Target, a PqqD family peptide modification chaperone from Nocardioides (possibly one domain of it): MTRPSRVARSAWTDWYVDGDDSAVFVDDQVLVLSPLATRLLHHVDGEVTVASLADALVREFGAPAGGDATAATEAVVGELTASGVLVEVAG

Starting nanobody (VHH): QVQLVETGGGLVQAGGSLRLSCAASGNSISLYAMGWYRQAPGKQRELVAAIMRGGTAMYADSVQGRFTISRDNAKNAVYLQMNSLTPEDTAVYFCNARRPSDRSVVSSDQYWGQGTQVTVSS

Structure prediction before any mutation:
Amino acid sequence: MTRPSRVARSAWTDWYVDGDDSAVFVDDQVLVLSPLATRLLHHVDGEVTVASLADALVREFGAPAGGDATAATEAVVGELTASGVLVEVAG
Amino acid sequence: QVQLVETGGGLVQAGGSLRLSCAASGNSISLYAMGWYRQAPGKQRELVAAIMRGGTAMYADSVQGRFTISRDNAKNAVYLQMNSLTPEDTAVYFCNARRPSDRSVVSSDQYWGQGTQVTVSS
Repeated sequence: MTRPSRVARSAWTDWYVDGDDSAVFVDDQVLVLSPLATRLLHHVDGEVTVASLADALVREFGAPAGGDATAATEAVVGELTASGVLVEVAG
Repeated sequence: QVQLVETGGGLVQAGGSLRLSCAASGNSISLYAMGWYRQAPGKQRELVAAIMRGGTAMYADSVQGRFTISRDNAKNAVYLQMNSLTPEDTAVYFCNARRPSDRSVVSSDQYWGQGTQVTVSS
């Protein structure tokens, strides 16, 4: 019930992609994103569901070994939301 | 662990230039995004410029076009060329190295230098 089902990019100023890595400029800070977070962020266009992000990542990388793709995606989304890169969308 | 030491600060007249250097030891900067931050008395520390491992640079609006960040992985050093300086650029300048950990997809601040004072007089 309290898990975010939809997310969007927060109001950060810029996103800089550098090979597999990227950085976003949030509240006058640089946040450096891992390759996994970078690929996930490419799939956030407007408001998206965690399920759609999981599907997109599976298409790009295949399903995680021994794991639930949705759960893995929720973990990454949770970190990105906590850091201010993504925001939860109510509806 | 990475140790960072800034040099090159000093007193300069408005309109002048300075070049700051950040020497790193303990690990290669090729593993890190590097940055320069500054803090004026009574103000919060703010980003000046950052440079990714692959060389992509980003700048605060207040310094865009006047400052240039660069890295030299072979010398394990990062530089900030500061041109067209104004008294508002007066601050202690800090070098920073950061990267995501093995357990995280987003970086936090990892390593900081001690800072070097830049004073711009009119």

The site spans target strands from Y16 to L33, the acidic turn at D18 to D21, and nearby helices. The nanobody's CDR2 lies by the turn, while CDR3 follows target V30 to S34 and reaches the helix carrying E79. Numbering is sequential along each chain, not by an antibody scheme, and every mutation is in the binder. All structures and binding effects described here are computed predictions, not measurements.

Step 1 applies T56S and R103W to the starting nanobody, the initial working design. T56 rests against target Y16 and D18, and R103 grazes target E79. The pair scores far below the working design and is dropped. No reliable binding mode emerges, so neither the lost methyl nor the bulky indole can be singled out.

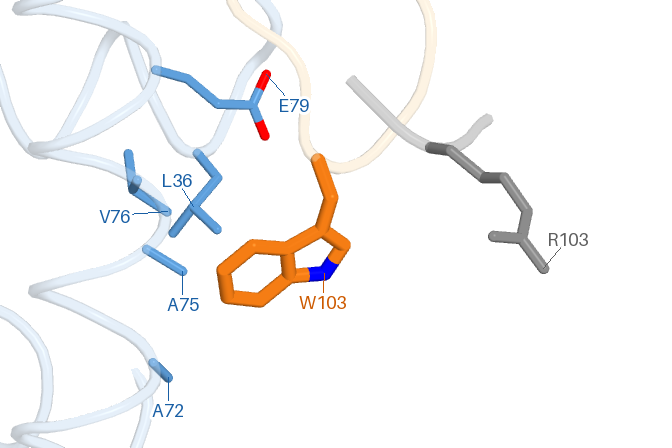
R103W laid onto the earlier pose near target L36, V76 and E79, with the old side chain gray, the new one orange and target residues blue. Dashes in these pictures mark polar contacts in a single prediction; only those that persist from model to model count as bonds in the text.

Step 2 combines A50S, at a residue brushing target V30, with R53E, at one forming a salt bridge to target D21. This is predicted to weaken binding. The complex is too uncertain to read, though a glutamate could be repelled by the acidic turn.

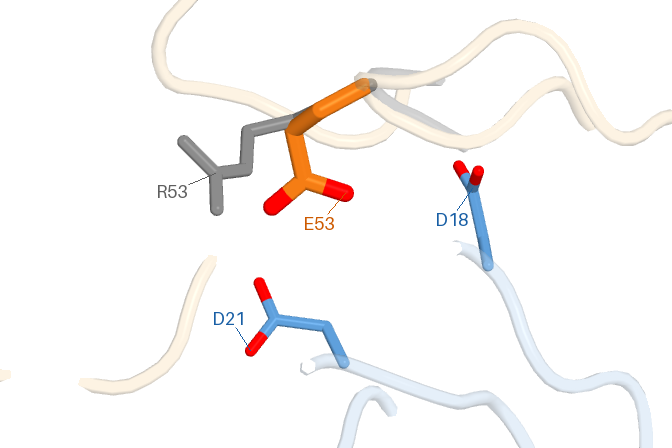
R53E beside target D18 and D21.

In step 3, M52R replaces a methionine nestled among target D18, D21, S22 and A23. S107I replaces a serine hydrogen-bonded to the backbone of target V32. The pair is predicted to be very harmful, and its placement is unresolved. Burying a charge at 52 or crowding the backbone pairing at 107 could be responsible.

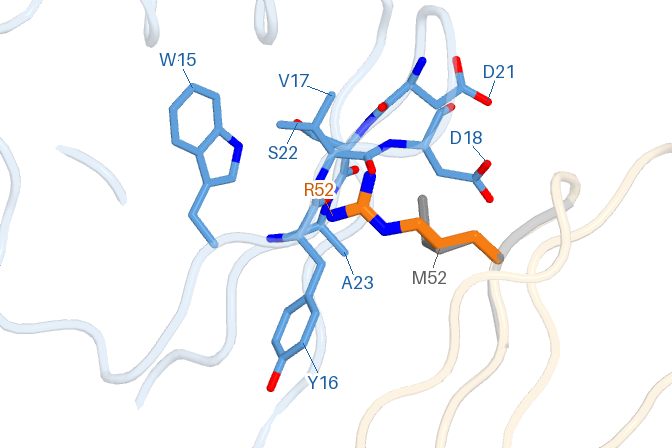
M52R laid onto the earlier pose among target D18, D21, S22 and A23.

Step 4 tries P100S and S107F. P100 lies against target V32 and S34, and S107 pairs with V32. The variant is expected to reduce affinity and has no dependable pose. Both bulky replacements at 107 accompany losses, hinting at limited room, although neither is tested alone.

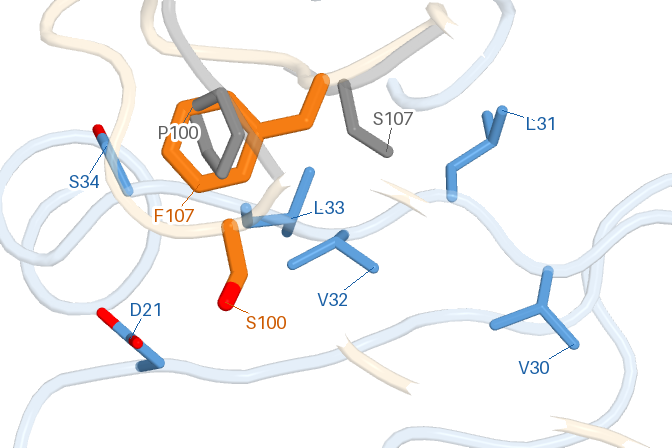
S107F and P100S along target V30 to S34.

Step 5 brings in aromatics, R53F and T56Y, in place of the salt bridge to target D21 and the threonine on target Y16 and D18. It scores below the working design. F53 meets target D21 and V32, Y56 touches only Y16, and binder G55 loses its backbone hydrogen bond to D18. The rings may disturb the loop's fit around the turn.

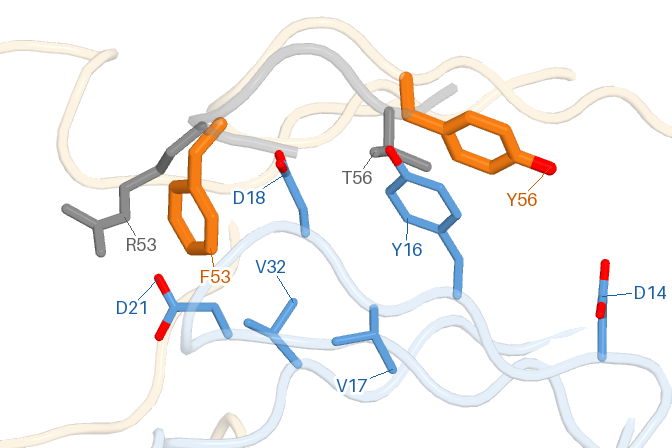
T56Y and R53F near target Y16, D18, D21 and V32.

Step 6 makes M58A and P100I. M58 covers target Y16, A23 and V30, while P100 contacts target V32 and S34. Together they are predicted to be harmless, but with no gain they are not kept. A58 sits by target Y16 and F25, and I100 adds target L33. Either both positions are tolerant or the effects cancel.

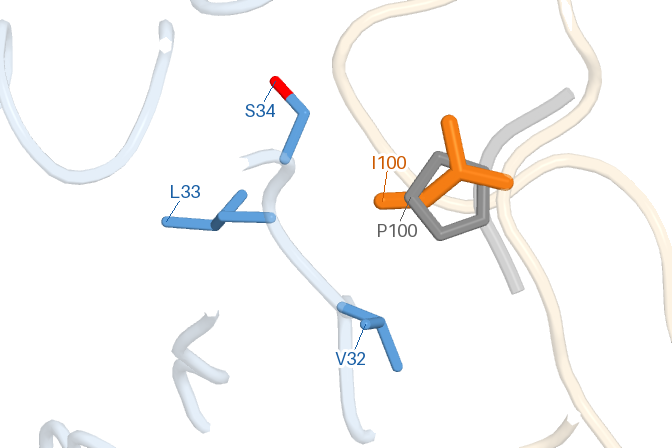
P100I against target V32, L33 and S34.

Step 7 pairs G54R, where glycine's backbone hydrogen-bonds to target D18, with M58I, at the methionine over target Y16, A23 and V30. The result is predicted to strengthen binding and becomes the working design. R54 keeps the backbone bond and forms salt bridges with target D20 and D21, while binder R53 also reaches D20. I58 retains only Y16. Charge complementarity is a plausible reason, though the mutations are not separated.

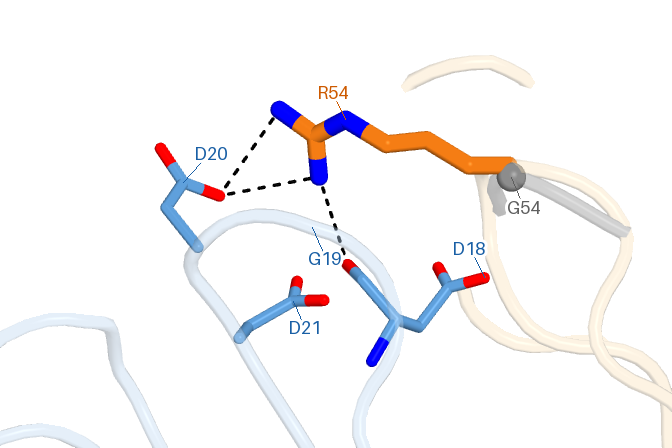
G54R at the turn formed by target D18 to D21.

Step 8 introduces A33L and R54P. A33 only skims target V32, whereas R54 bonds to target D18, D20 and D21. The combination is predicted to be harmful. L33 of the binder reaches target V30 and V32, but P54 merely leans on D18 and D21. Proline has no backbone NH to donate, which probably costs the loop its hold on D18.

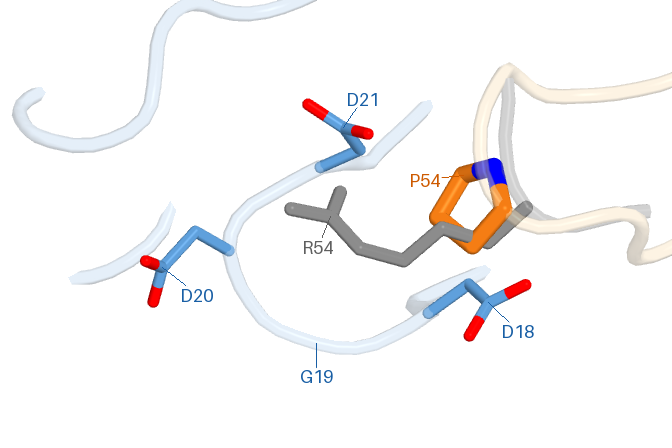
R54P beside target D18 to D21.

Step 9 tests R53H and T56E. Both original residues now hydrogen-bond to target D18, and R53 also pairs with target D20 and D21. Affinity is expected to fall sharply. The model cannot place the nanobody with confidence, but removing a positive charge and adding a negative one likely suits this acidic patch poorly.

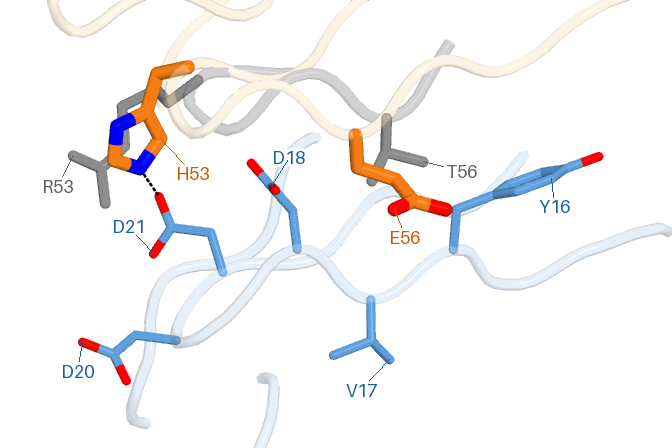
T56E and R53H near target Y16, D18, D20 and D21.

Step 10 turns to CDR3 with P100V and V105A. P100 touches target V32 and S34. V105 contacts target A37, V76 and E79, with backbone hydrogen bonds to S34 and E79. The variant scores above the working design and replaces it. V100 adds target L33, and A105 gives up A37 but keeps the backbone bonds. Binder V106 gains contact with E79, so the smaller neighbor may let the loop settle against the helix.

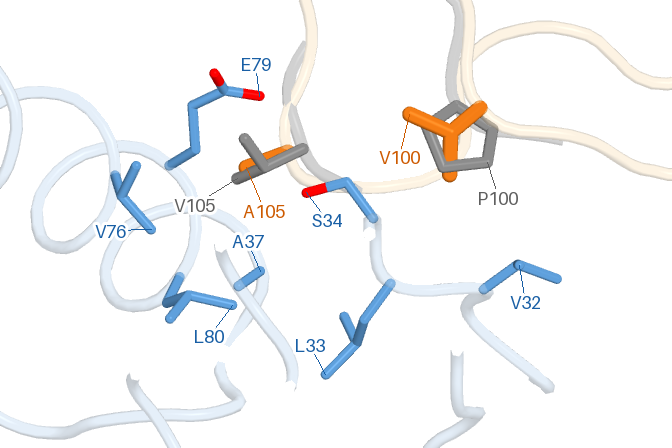
V105A and P100V near target V32 to S34, A37, V76 and E79.

Step 11 combines R98I and D109P. R98 hydrogen-bonds to target Q29 and the V30 backbone and lies over V30 and V32, while D109 has no lasting contact. The pair is expected to enhance affinity, and both mutations are carried forward. I98 stays on the valines, and P109 and framework Y37 both meet Q29. A nonpolar side chain may suit that valine surface better than a charged one, and proline may stiffen the loop.

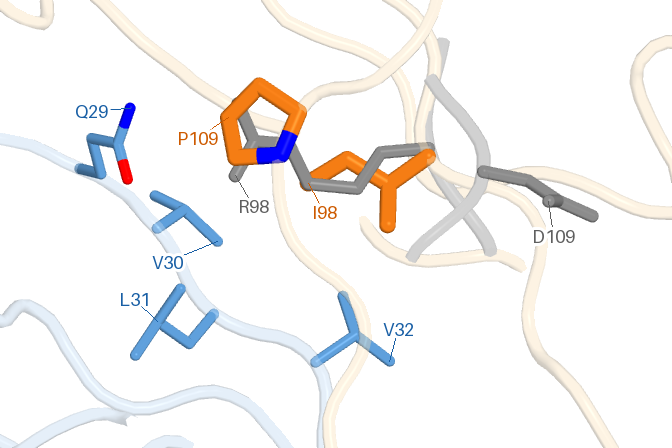
R98I and D109P along target Q29 to V32.

Step 12 restores starting residues through R54G and I58M. R54 currently engages target D18, G19 and D20, and I58 touches target Y16 and V30. The variant scores level with the working design, which stays. G54 keeps the backbone bond to D18, and M58 adds target A23 and F25. Broader packing may offset the lost salt bridge, or the earlier gain may matter less with the altered CDR3.

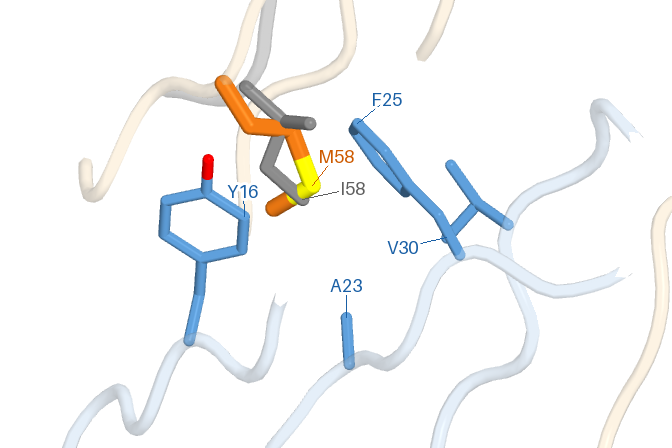
I58M among target Y16, A23, F25 and V30.

Step 13 revisits A33L, now with A57T. The alanines lightly touch target V32 and Y16, respectively. The change is predicted to be neutral and is not adopted. Binder L33 again covers target V30 and V32, binder M52 shifts from V32 to Y16, and T57 stays peripheral. This points to proline as the likelier problem in step 8.

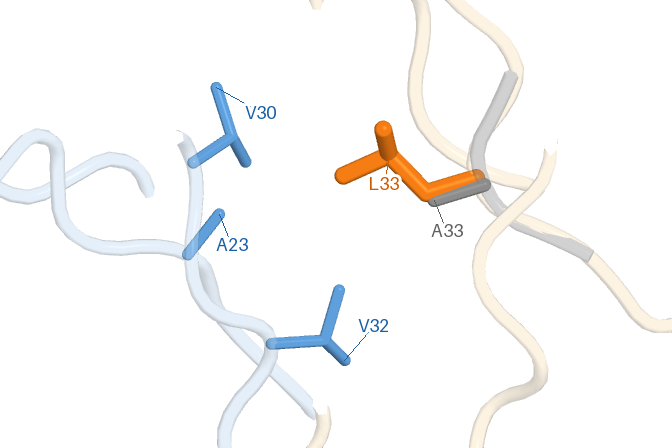
A33L near target A23, V30 and V32.

Step 14 makes R53S and I98F. R53 bonds to target D18 and D21, and I98 sits on target V30 and V32. The pair is predicted to weaken binding greatly. S53 hardly reaches D18, F98 stays on the valines, and binder P109 loses target Q29. The lost bonds may contribute, or the ring may be too large for its place.

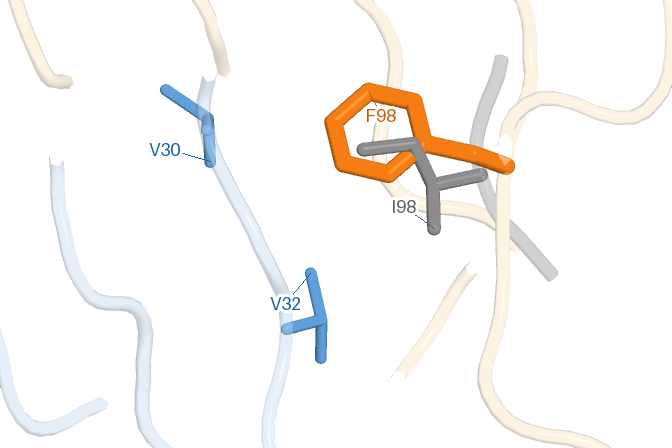
I98F over target V30 and V32.

Step 15 tries A50T, at the alanine brushing target V30, with R53A, at the arginine bonded to target D18 and D21. It scores about the same as the working design and is set aside. T50 makes fuller contact with V30, while A53 loses those bonds. Unless T50 compensates, the salt bridge is dispensable here, which casts more suspicion on F98 in step 14.

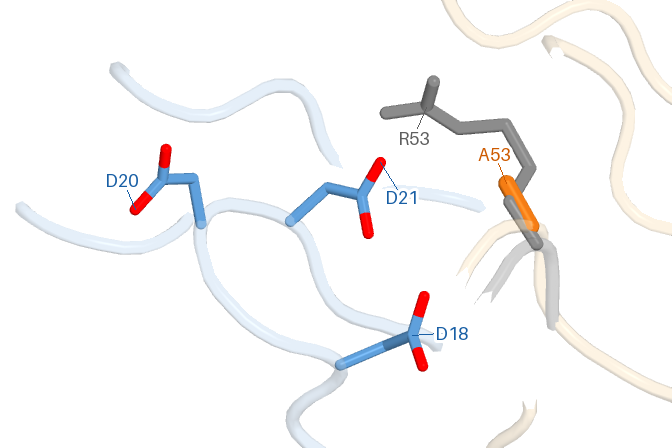
R53A beside target D18, D20 and D21.

Step 16 introduces leucines, I58L and A105L. I58 contacts target Y16 and V30, and A105 lies by target S34, V76 and E79. This is expected to reduce affinity. L58 loses V30. L105 adds target L36 and A37 but drops the backbone bond to E79, and binder V106 loses E79 and L80. The extra bulk may lift the loop off the helix.

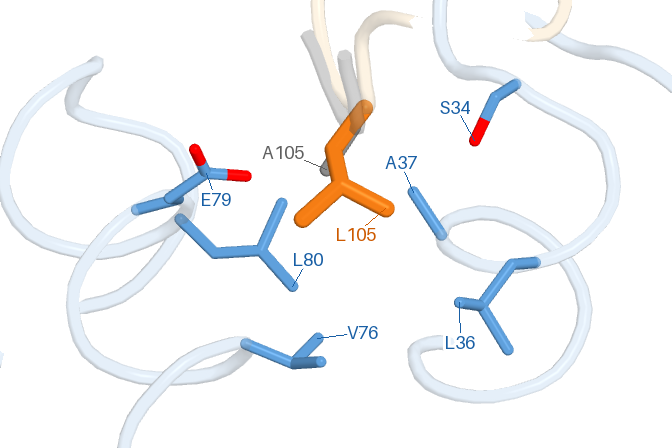
A105L among target S34, L36, A37, V76, E79 and L80.

Step 17 applies M52Y and V106W. M52 fits among target D18, S22, A23 and V32, and V106 among target L31, L33, E79, L80 and S83. The variant scores far below the working design. No trustworthy complex is obtained, and either ring could overfill an enclosed site.

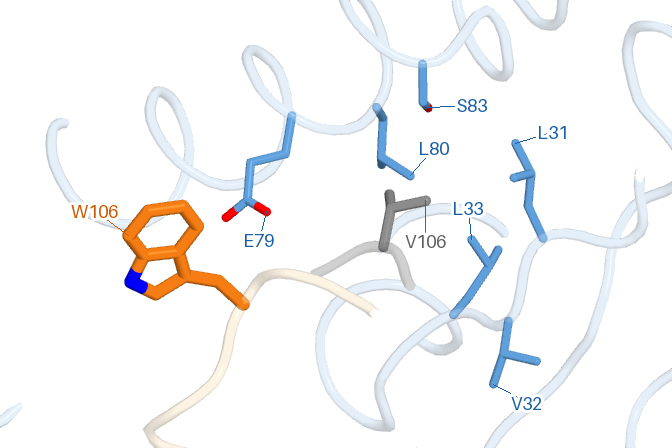
V106W laid onto the earlier pose among target L31, L33, E79, L80 and S83.

Step 18 makes M52W, at that same methionine, and P109A, at the proline touching target Q29. The pair is predicted to be strongly harmful. W52 still meets target D18, A23 and V32, but binder R53 and T56 lose their backbone bonds to D18. Neither A109 nor binder Y37 holds Q29. The indole may displace CDR2, and losing proline may loosen CDR3.

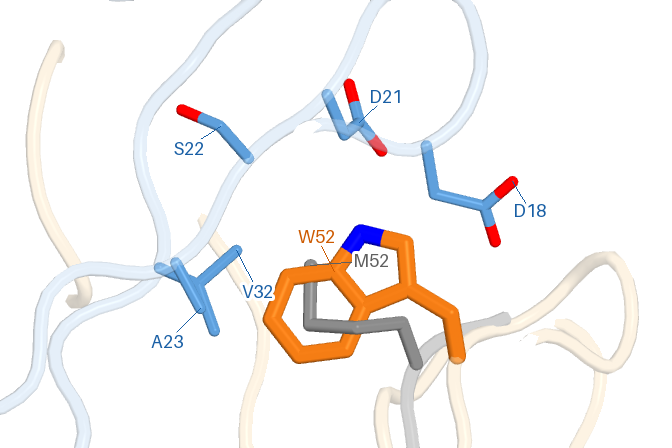
M52W among target D18, D21, S22, A23 and V32.

The best design is the one from step 11, carrying G54R, M58I, R98I, P100V, V105A and D109P. It scores far above the start, with a moderately confident predicted interface.

Final sequence: QVQLVETGGGLVQAGGSLRLSCAASGNSISLYAMGWYRQAPGKQRELVAAIMRRGTAIYADSVQGRFTISRDNAKNAVYLQMNSLTPEDTAVYFCNAIRVSDRSAVSSPQYWGQGTQVTVSS

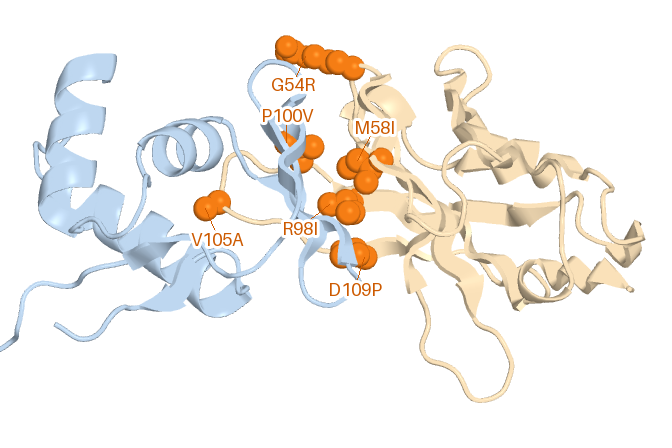
The final complex, with the target pale blue, the binder pale orange and the side chains that differ from the start as orange spheres.

The predictions favor a binder whose CDR2 hydrogen-bonds to target D18 and whose CDR3 pairs backbones with target S34 and V32 through positions 105 and 107. On the binder, they favor methionine at 52, threonine at 56, a compact valine at 106 and small residues at 105 and 107. Isoleucine at 98 suits target V30 and V32, accompanied by proline at 109 against Q29. Arginines at 53 and 54 complement the acidic turn, though neither appears indispensable, and 58 accepts isoleucine or methionine. They disfavor acidic residues facing that turn, proline at 54, and added bulk at 52, 105, 106 or 107, as well as an aromatic ring at 98. Because every mutation is tested in a pair, each single-position preference remains an inference.